Researcher: How can a small helical binder hold a site where exposed hydrophobic side chains lie among acidic ones, on both loops and helices? The target is a bacterial phosphoribosyltransferase domain-containing protein.

Its sequence is: MIFPDRREAGRQLAAALIKRDFTDKDTLVLGIPRGGLVVADEVAKALSAKLDVIIARKLRAPYQPELGIGAVVNGDHITINKDLSRAVGATHEYLNREIAYQKEEIERRLQFYRGKHPAPEVSGKTVIVVDDGIATGYTFRAALESLRRRHPDRLIAAAPVAAYESAEMLKAFADEMVCLNTPVSFFAVGAWYKNFDQVSDEEAAAILHRNWSGWSQAA

The starting minibinder, 65 residues long, is: SKEDDAAVARILRHIPRVEAVEVAIRRLEKLMRKLERDGGDIMAREVKKAIMLLKKALKVAKARQ

Co-folded model of the target and the binder:
Amino acid sequence: MIFPDRREAGRQLAAALIKRDFTDKDTLVLGIPRGGLVVADEVAKALSAKLDVIIARKLRAPYQPELGIGAVVNGDHITINKDLSRAVGATHEYLNREIAYQKEEIERRLQFYRGKHPAPEVSGKTVIVVDDGIATGYTFRAALESLRRRHPDRLIAAAPVAAYESAEMLKAFADEMVCLNTPVSFFAVGAWYKNFDQVSDEEAAAILHRNWSGWSQAA
Amino acid sequence: SKEDDAAVARILRHIPRVEAVEVAIRRLEKLMRKLERDGGDIMAREVKKAIMLLKKALKVAKARQ
Repeated sequence: MIFPDRREAGRQLAAALIKRDFTDKDTLVLGIPRGGLVVADEVAKALSAKLDVIIARKLRAPYQPELGIGAVVNGDHITINKDLSRAVGATHEYLNREIAYQKEEIERRLQFYRGKHPAPEVSGKTVIVVDDGIATGYTFRAALESLRRRHPDRLIAAAPVAAYESAEMLKAFADEMVCLNTPVSFFAVGAWYKNFDQVSDEEAAAILHRNWSGWSQAA
Repeated sequence: SKEDDAAVARILRHIPRVEAVEVAIRRLEKLMRKLERDGGDIMAREVKKAIMLLKKALKVAKARQ
């Protein structure tokens, strides 16, 4: 199964989530930027749910930025793969610098997206975390671990496509894992989309602001 | 691939010495085998990709000598 684009994948994912008969309590959809927000927007529309962002960034191996050795999430939740960190020679000094760098990047992006908009309340809600695809699942796992500590009523992981092994692993960190396609031979997220153009920060912010404007007016 | 070439170029800009690349490759190969034994197939594939990119960077670095 190859999706035409993120919008169509999001509509199909939303249909699958509706069929799962989730609670009718307050639902919060959290997109992992940037591409995950496009998918999450379609989910939020279909569920008449509030949309927000959760930023998870990988901690990069020294001299090997393609390899992730941990993750940082919005609320200063940090995970480190100790075995991998040792193998790549990541010192405590290196890890402190990389953590500080990734925290600064998260703060800059949150300020750009959120400005003065308050962070979403998670406690007691049905929370659906959405990305456009899940390769290794490390940043997605870190997001779920961070959110679990905030005591949602339900914590749901959702993506149009995920590597089979990653989808199985993530079941331990969410109450539900909803995927439309879990290929064993995954390769890369973009391989499952005909159109996988880069999503800009401006597009991601506009998605959030449109959703927030709708809820503000309803108050 | 073009993505792999870009990754190799990034490694080459940051790697200080051929010997450091060789050490990293050996450590990662040991970890990959441990992950495969322990059933960590997704991480093993990521580590295998990292080894492949480092080997490509090493070949380029040696050719520039």

Modeller: It has to cover the nonpolar surface while leaving charged groups either water or a partner. All structures and binding outcomes here are computed predictions, with no assay behind them. Each candidate is compared with the parent, the best design so far.

Researcher: Suppose I claim that I11T and the parent bind about equally. True or false?

Modeller: True, as predicted, so the parent stays. Ile11, in the binder's first helix, only grazes target Tyr63. Threonine rests against that residue and hydrogen-bonds to its backbone. The new bond may merely repay the cost of taking a hydroxyl out of water.

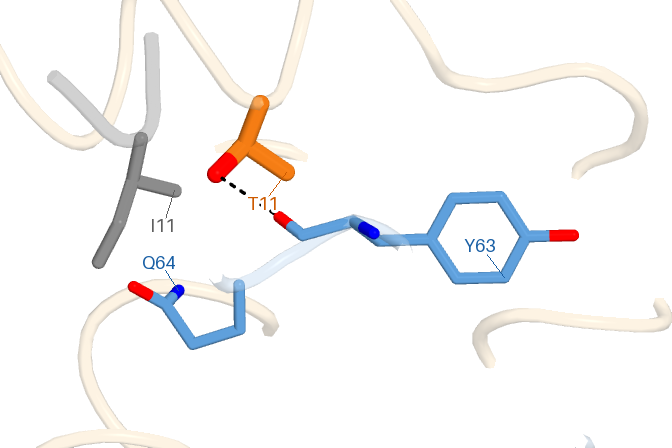
I11T beside target Tyr63 and Gln64, with the old side chain gray, the new one orange and target residues blue. The close-ups each come from a single predicted structure, whose polar contacts are dashed; the text goes by what most predictions agree on, which may be fewer bonds.

Researcher: Does L28A/M43L make a better or a worse binder?

Modeller: A worse one, by prediction. In the parent, Leu28 of helix 2 touches target Val88, and Met43 of helix 3 meets target Tyr138. The candidate cannot be placed reliably on the target. Shorter side chains may leave gaps, but neither substitution can be blamed alone.

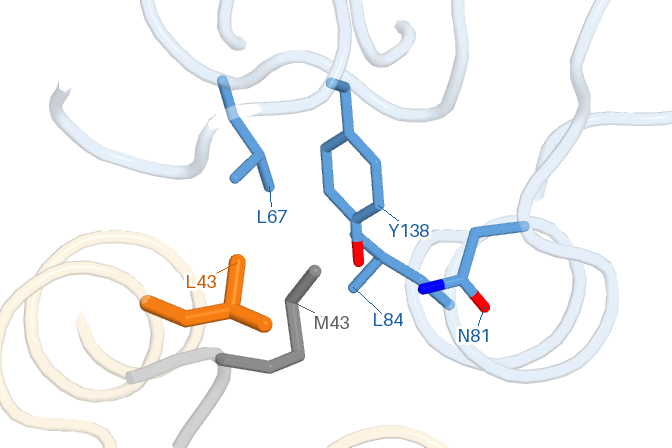
M43L with target Leu67, Asn81, Leu84 and Tyr138.

Researcher: Could I15L/D41R cost the binder some grip?

Modeller: No, the predicted grip tightens, and this becomes the parent. Binder Asp41, in helix 3, holds a negative charge near target Glu165. Arginine removes that mismatch and keeps the backbone hydrogen bond. In the binder's loop, Leu15 loses isoleucine's contact with target Tyr63. Relief of repulsion is plausible, though the two effects cannot be separated.

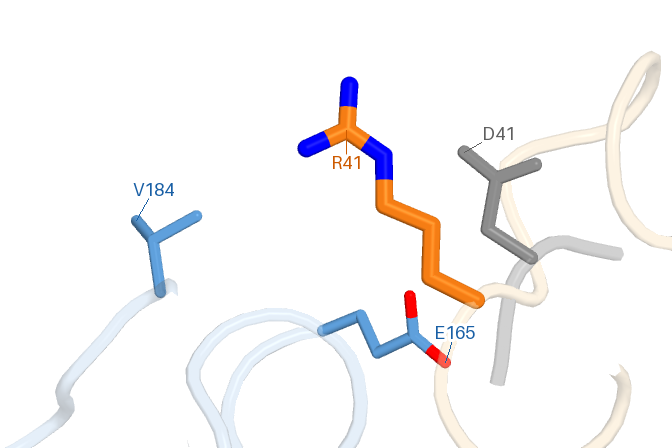
D41R with target Glu165 and Val184.

Researcher: G40D leaves binding about where it is. True or false?

Modeller: False; it is predicted to bind far better and is carried forward. In the loop before helix 3, Gly40 skims target Glu165, while aspartate just brushes target Tyr138. Its neighbours change more: binder Arg41 trades its backbone hydrogen bond for a salt bridge with Glu165, and binder Ile42 leaves target Ala135 and Ala163 for Tyr138. Replacing flexible glycine may settle the loop in a more useful position.

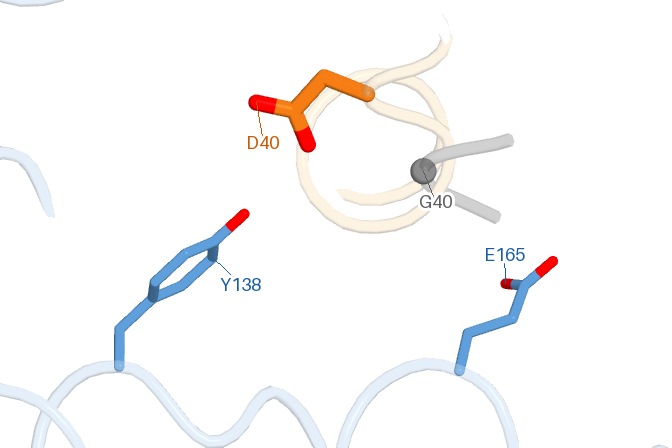
G40D with target Tyr138 and Glu165.

Researcher: How would you assess H14Y/I42N, better or worse?

Modeller: Far worse, in the prediction. Binder Ile42 nestles among target Thr136, Tyr138, Glu165, Ser166 and Met169. Asparagine retains only Glu165 and a hydrogen bond to Ser166. In helix 1, replacing His14 with tyrosine shifts contact from target Tyr63 to Pro65. Losing a nonpolar anchor could explain the drop, but either substitution may contribute.

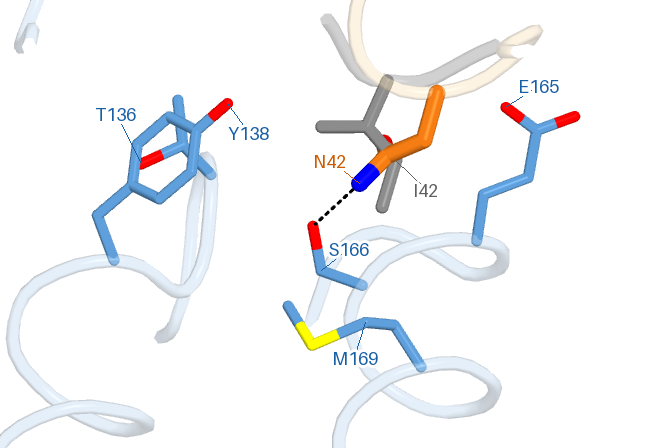
I42N with target Thr136, Tyr138, Glu165, Ser166 and Met169.

Researcher: Might R10N/A20E loosen the hold?

Modeller: No, the modelled hold tightens, and both substitutions are kept. Binder Arg10, in helix 1, lies against target Pro65 and forms a salt bridge with Glu66. Asparagine instead hydrogen-bonds to the backbone of target Tyr63, while binder Leu15 gains contact with that tyrosine. Position 20, in helix 2, has no lasting contact either way. A short amide may suit this target loop, although its effect is not isolated.

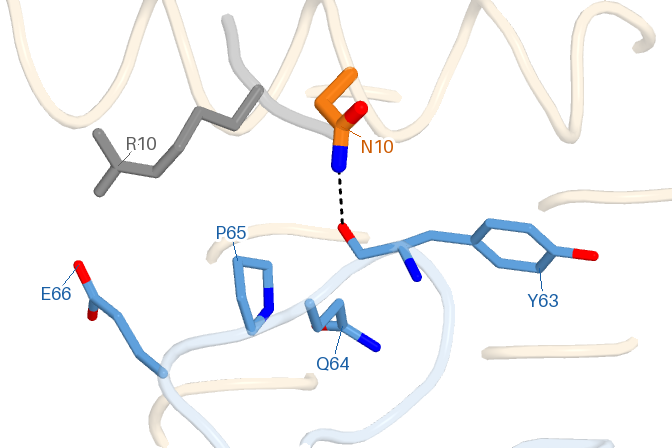
R10N with target Tyr63, Gln64, Pro65 and Glu66.

Researcher: True or false: L15F/A50N binds about as well as this parent?

Modeller: False; predicted binding is worse. Phenylalanine at binder position 15 touches target Tyr63, as leucine does. Ala50, in helix 3, scarcely reaches target Gln64 and Leu67, whereas asparagine contacts Leu67 and hydrogen-bonds to Tyr63. However, binder Asn10 loses its bond to the Tyr63 backbone, so the added contacts may displace better ones.

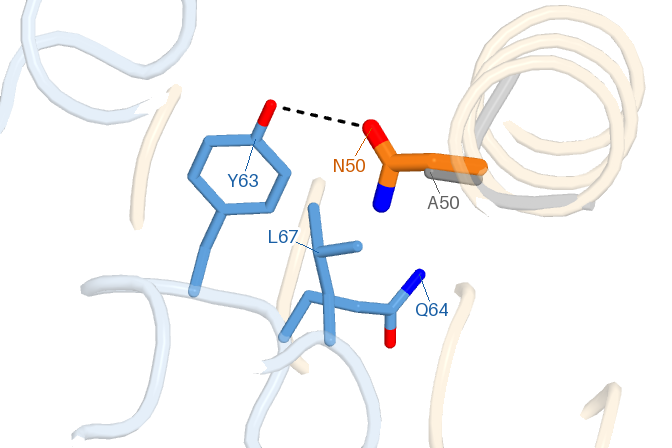
A50N with target Tyr63, Gln64 and Leu67.

Researcher: Is H14I/L31N an improvement or a setback?

Modeller: A large predicted setback. Isoleucine at binder position 14 preserves contact with target Tyr63. Leu31, in helix 2, lies across Asp83, Leu84 and Ala87 of a target helix, and asparagine keeps only the latter two. An amide is probably a poor match for those nonpolar side chains, though losing the histidine ring may matter too.

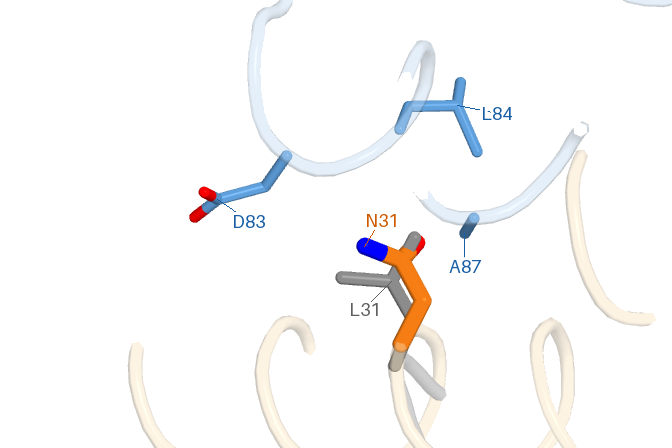
L31N with target Asp83, Leu84 and Ala87.

Researcher: Could K49R weaken the grip?

Modeller: Yes, the computed grip loosens. Lys49, in helix 3, has no steady partner, while arginine forms a salt bridge with target Glu66. Meanwhile binder Lys34 loses its bridge to target Asp83, and binder Leu31 loses target Ala87. The new pairing may draw helix 2 away from the target helix.

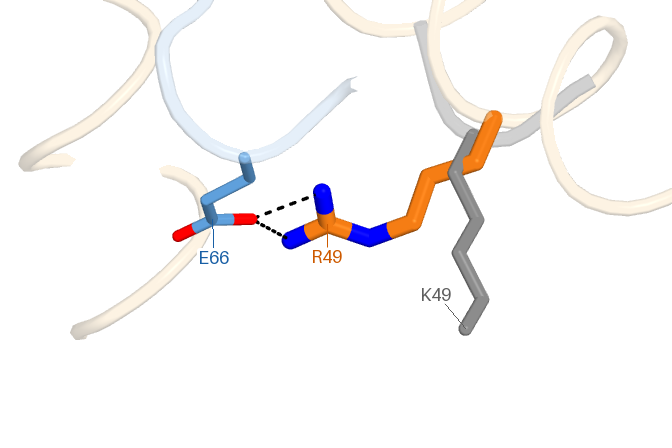
K49R with target Glu66.

Researcher: My claim is that I11Y/L28Y and the parent bind about equally. Is that true?

Modeller: No, it is expected to bind far worse. Binder Ile11 touches target Gln64; tyrosine adds a hydrogen bond there and reaches Tyr63. At binder position 28, tyrosine exchanges target Ala87 for Leu67 and Val88. Elsewhere, binder Leu31 loses target Asp83 and binder Ile42 loses target Met169, suggesting that the added bulk disturbs the overall fit.

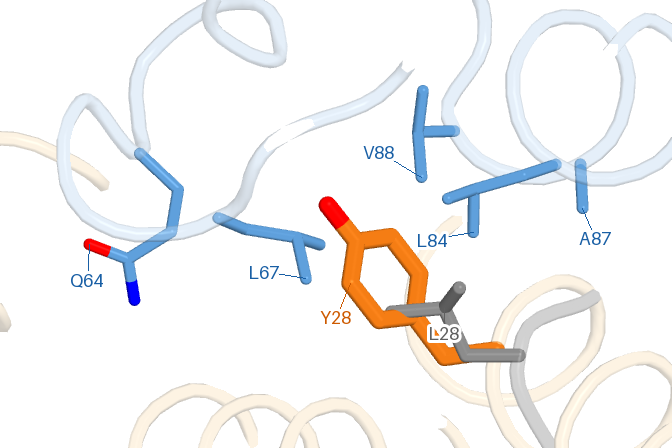
L28Y with target Gln64, Leu67, Leu84, Ala87 and Val88.

Researcher: Would R45Y give a better binder or a worse one?

Modeller: A far worse one, as modelled. Arg45, in helix 3, forms a salt bridge with target Glu165, whereas tyrosine finds no stable contact. Binder Ile42 and Met43 both lose target Tyr138, and Ile42 also loses Met169. This lone substitution suggests that the charge pair helps keep the neighbouring nonpolar residues seated.

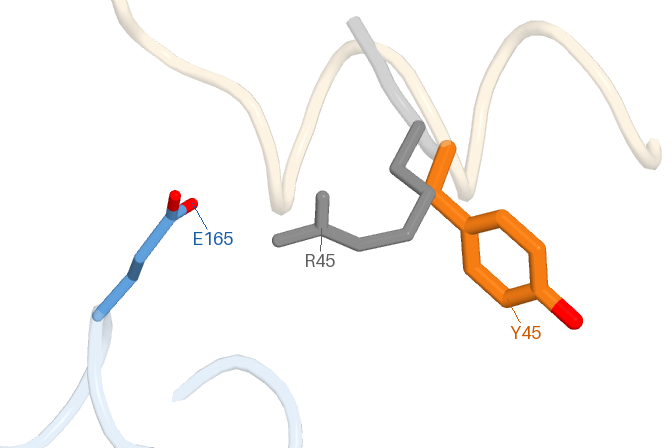
R45Y with target Glu165.

Researcher: Does K2S/L28A cost any grip?

Modeller: Yes, the predicted grip loosens greatly. In the parent, Lys2 of helix 1 makes no persistent contact, while Leu28 meets target Ala87. The candidate's placement is too uncertain to describe new contacts. Both candidates containing L28A share that problem, which points toward a need for leucine's bulk without proving it.

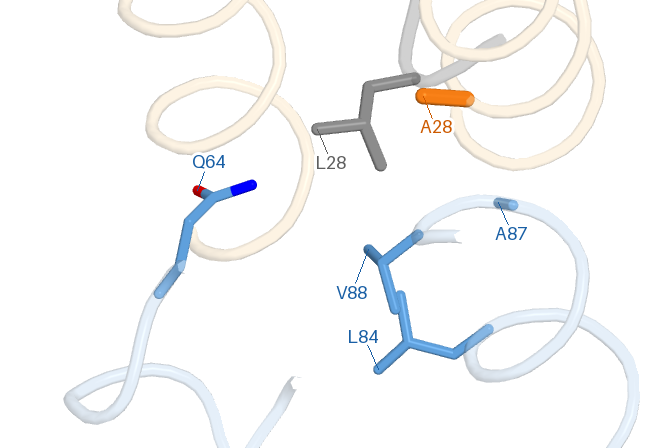
L28A with target Gln64, Leu84, Ala87 and Val88.

Researcher: L15F/L54M is on a par with the parent. True or false?

Modeller: False; it is computed to bind worse. Binder position 15 still touches target Tyr63. In helix 3, Leu54 rests on target Gln64, while methionine turns to Tyr63. Crowding around that tyrosine is possible, but the contacts do not clearly explain the decline.

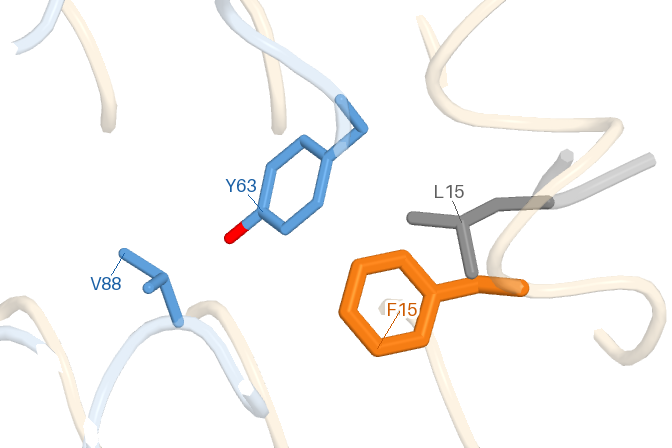
L15F with target Tyr63 and Val88.

Researcher: Which way does A50Q/L54R move binding?

Modeller: Sharply downward, in the prediction. Glutamine at binder position 50 contacts target Leu67 more fully than alanine, but Arg54 only skims target Gln64 and Val88, giving up leucine's packing against Gln64. Binder Asn10, Leu31 and Glu46 also lose their links to target Tyr63, Ala87 and Thr136, respectively. Long polar side chains may fit poorly here.

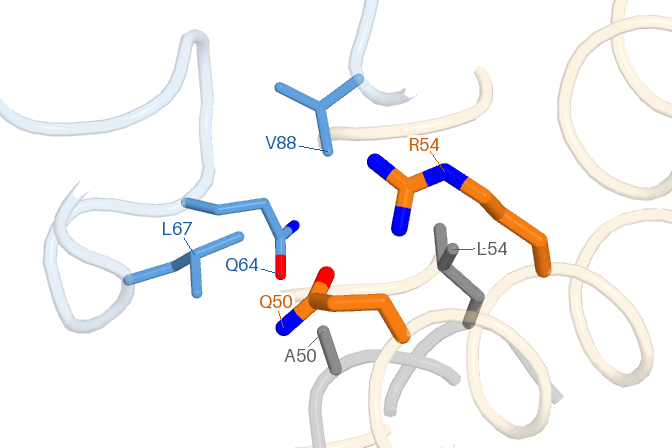
A50Q/L54R with target Gln64, Leu67 and Val88.

Researcher: Could L15Y alone loosen the hold?

Modeller: Yes, the modelled hold weakens. Tyrosine touches target Tyr63 as leucine does, but binder Leu31 loses target Ala87. Together with the two phenylalanine candidates, this suggests that an aromatic ring suits this loop position less well than leucine.

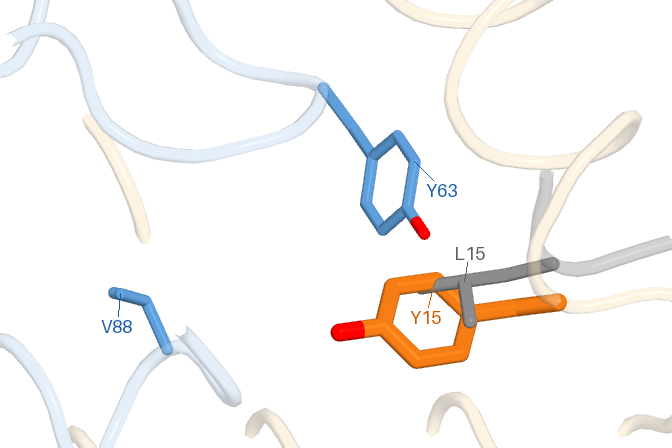
L15Y with target Tyr63 and Val88.

Researcher: True or false: H14F/I42E binds much like the parent?

Modeller: False; predicted binding is far worse. Phenylalanine at binder position 14 keeps target Tyr63. Glutamate at 42 keeps target Thr136 but leaves isoleucine's other partners for Ala135, Ala163 and Phe186. Binder Arg45 also loses its salt bridge to target Glu165. Repulsion between the two glutamates may contribute.

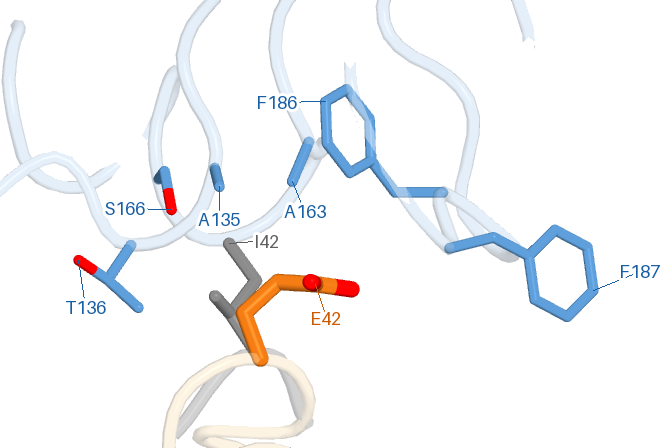
I42E, with the old binder laid onto the new pose, beside target Ala135, Thr136, Ala163 and Phe186.

Researcher: Is the binder better or worse with I42R/M43D?

Modeller: Far worse, by prediction. Of isoleucine's partners, binder Arg42 retains only target Met169, and its charge sits near target Arg141. Binder Asp43 hydrogen-bonds to target Tyr138 but gives up methionine's packing against that ring and Leu84. Every polar replacement of Ile42 accompanies a large decline, suggesting a nonpolar preference, although each comes with a second substitution.

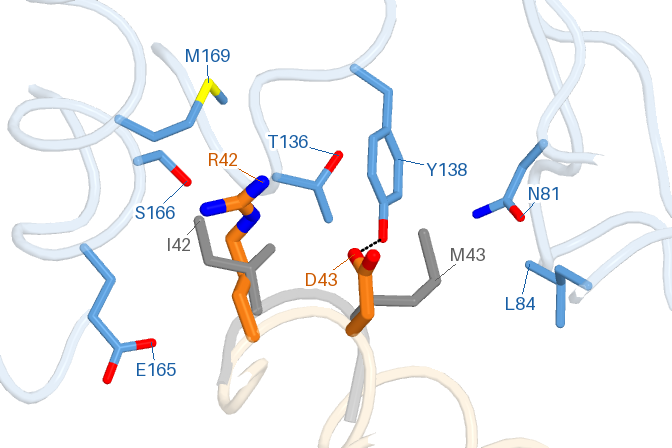
I42R/M43D with target Leu84, Thr136, Tyr138, Glu165 and Met169.

Researcher: Which design comes out best overall?

Modeller: The one carrying R10N/I15L/A20E/G40D/D41R. It is predicted to bind far better than the start, with a confidently modelled interface.

Its sequence is: SKEDDAAVANILRHLPRVEEVEVAIRRLEKLMRKLERDGDRIMAREVKKAIMLLKKALKVAKARQ

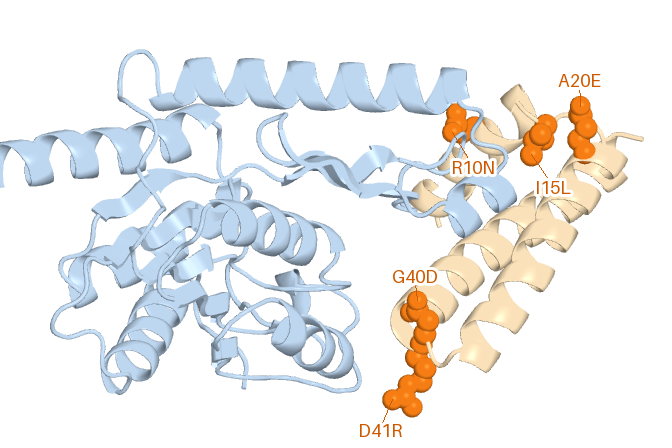
The final complex, with the target pale blue, the binder pale orange and side chains that differ from the start as orange spheres.

Researcher: What does this target want from a binder?

Modeller: The predictions favor nonpolar Ile42 and Met43 against the patch around target Tyr138, with binder Arg41 and Arg45 pairing with target Glu165, and aspartate over glycine at position 40. Along the target helix bearing Asp83 and Ala87, they favor leucines at binder positions 28 and 31, plus Lys34 for a salt bridge. Around target Tyr63 and Gln64, the preferred binder offers a hydrogen bond from Asn10 and packing from Ile11, His14, Leu15 and Leu54, with a small residue at 50.

They disfavor aromatic rings at binder positions 15 and 45, and arginine at 49. Less certainly, since the evidence comes from paired substitutions, they disfavor polar residues at 31, 42, 43 and 54, an acid at 41, and shrinking or enlarging Leu28. An extra hydrogen bond or salt bridge is no assurance of better predicted binding when it comes at the expense of existing packing.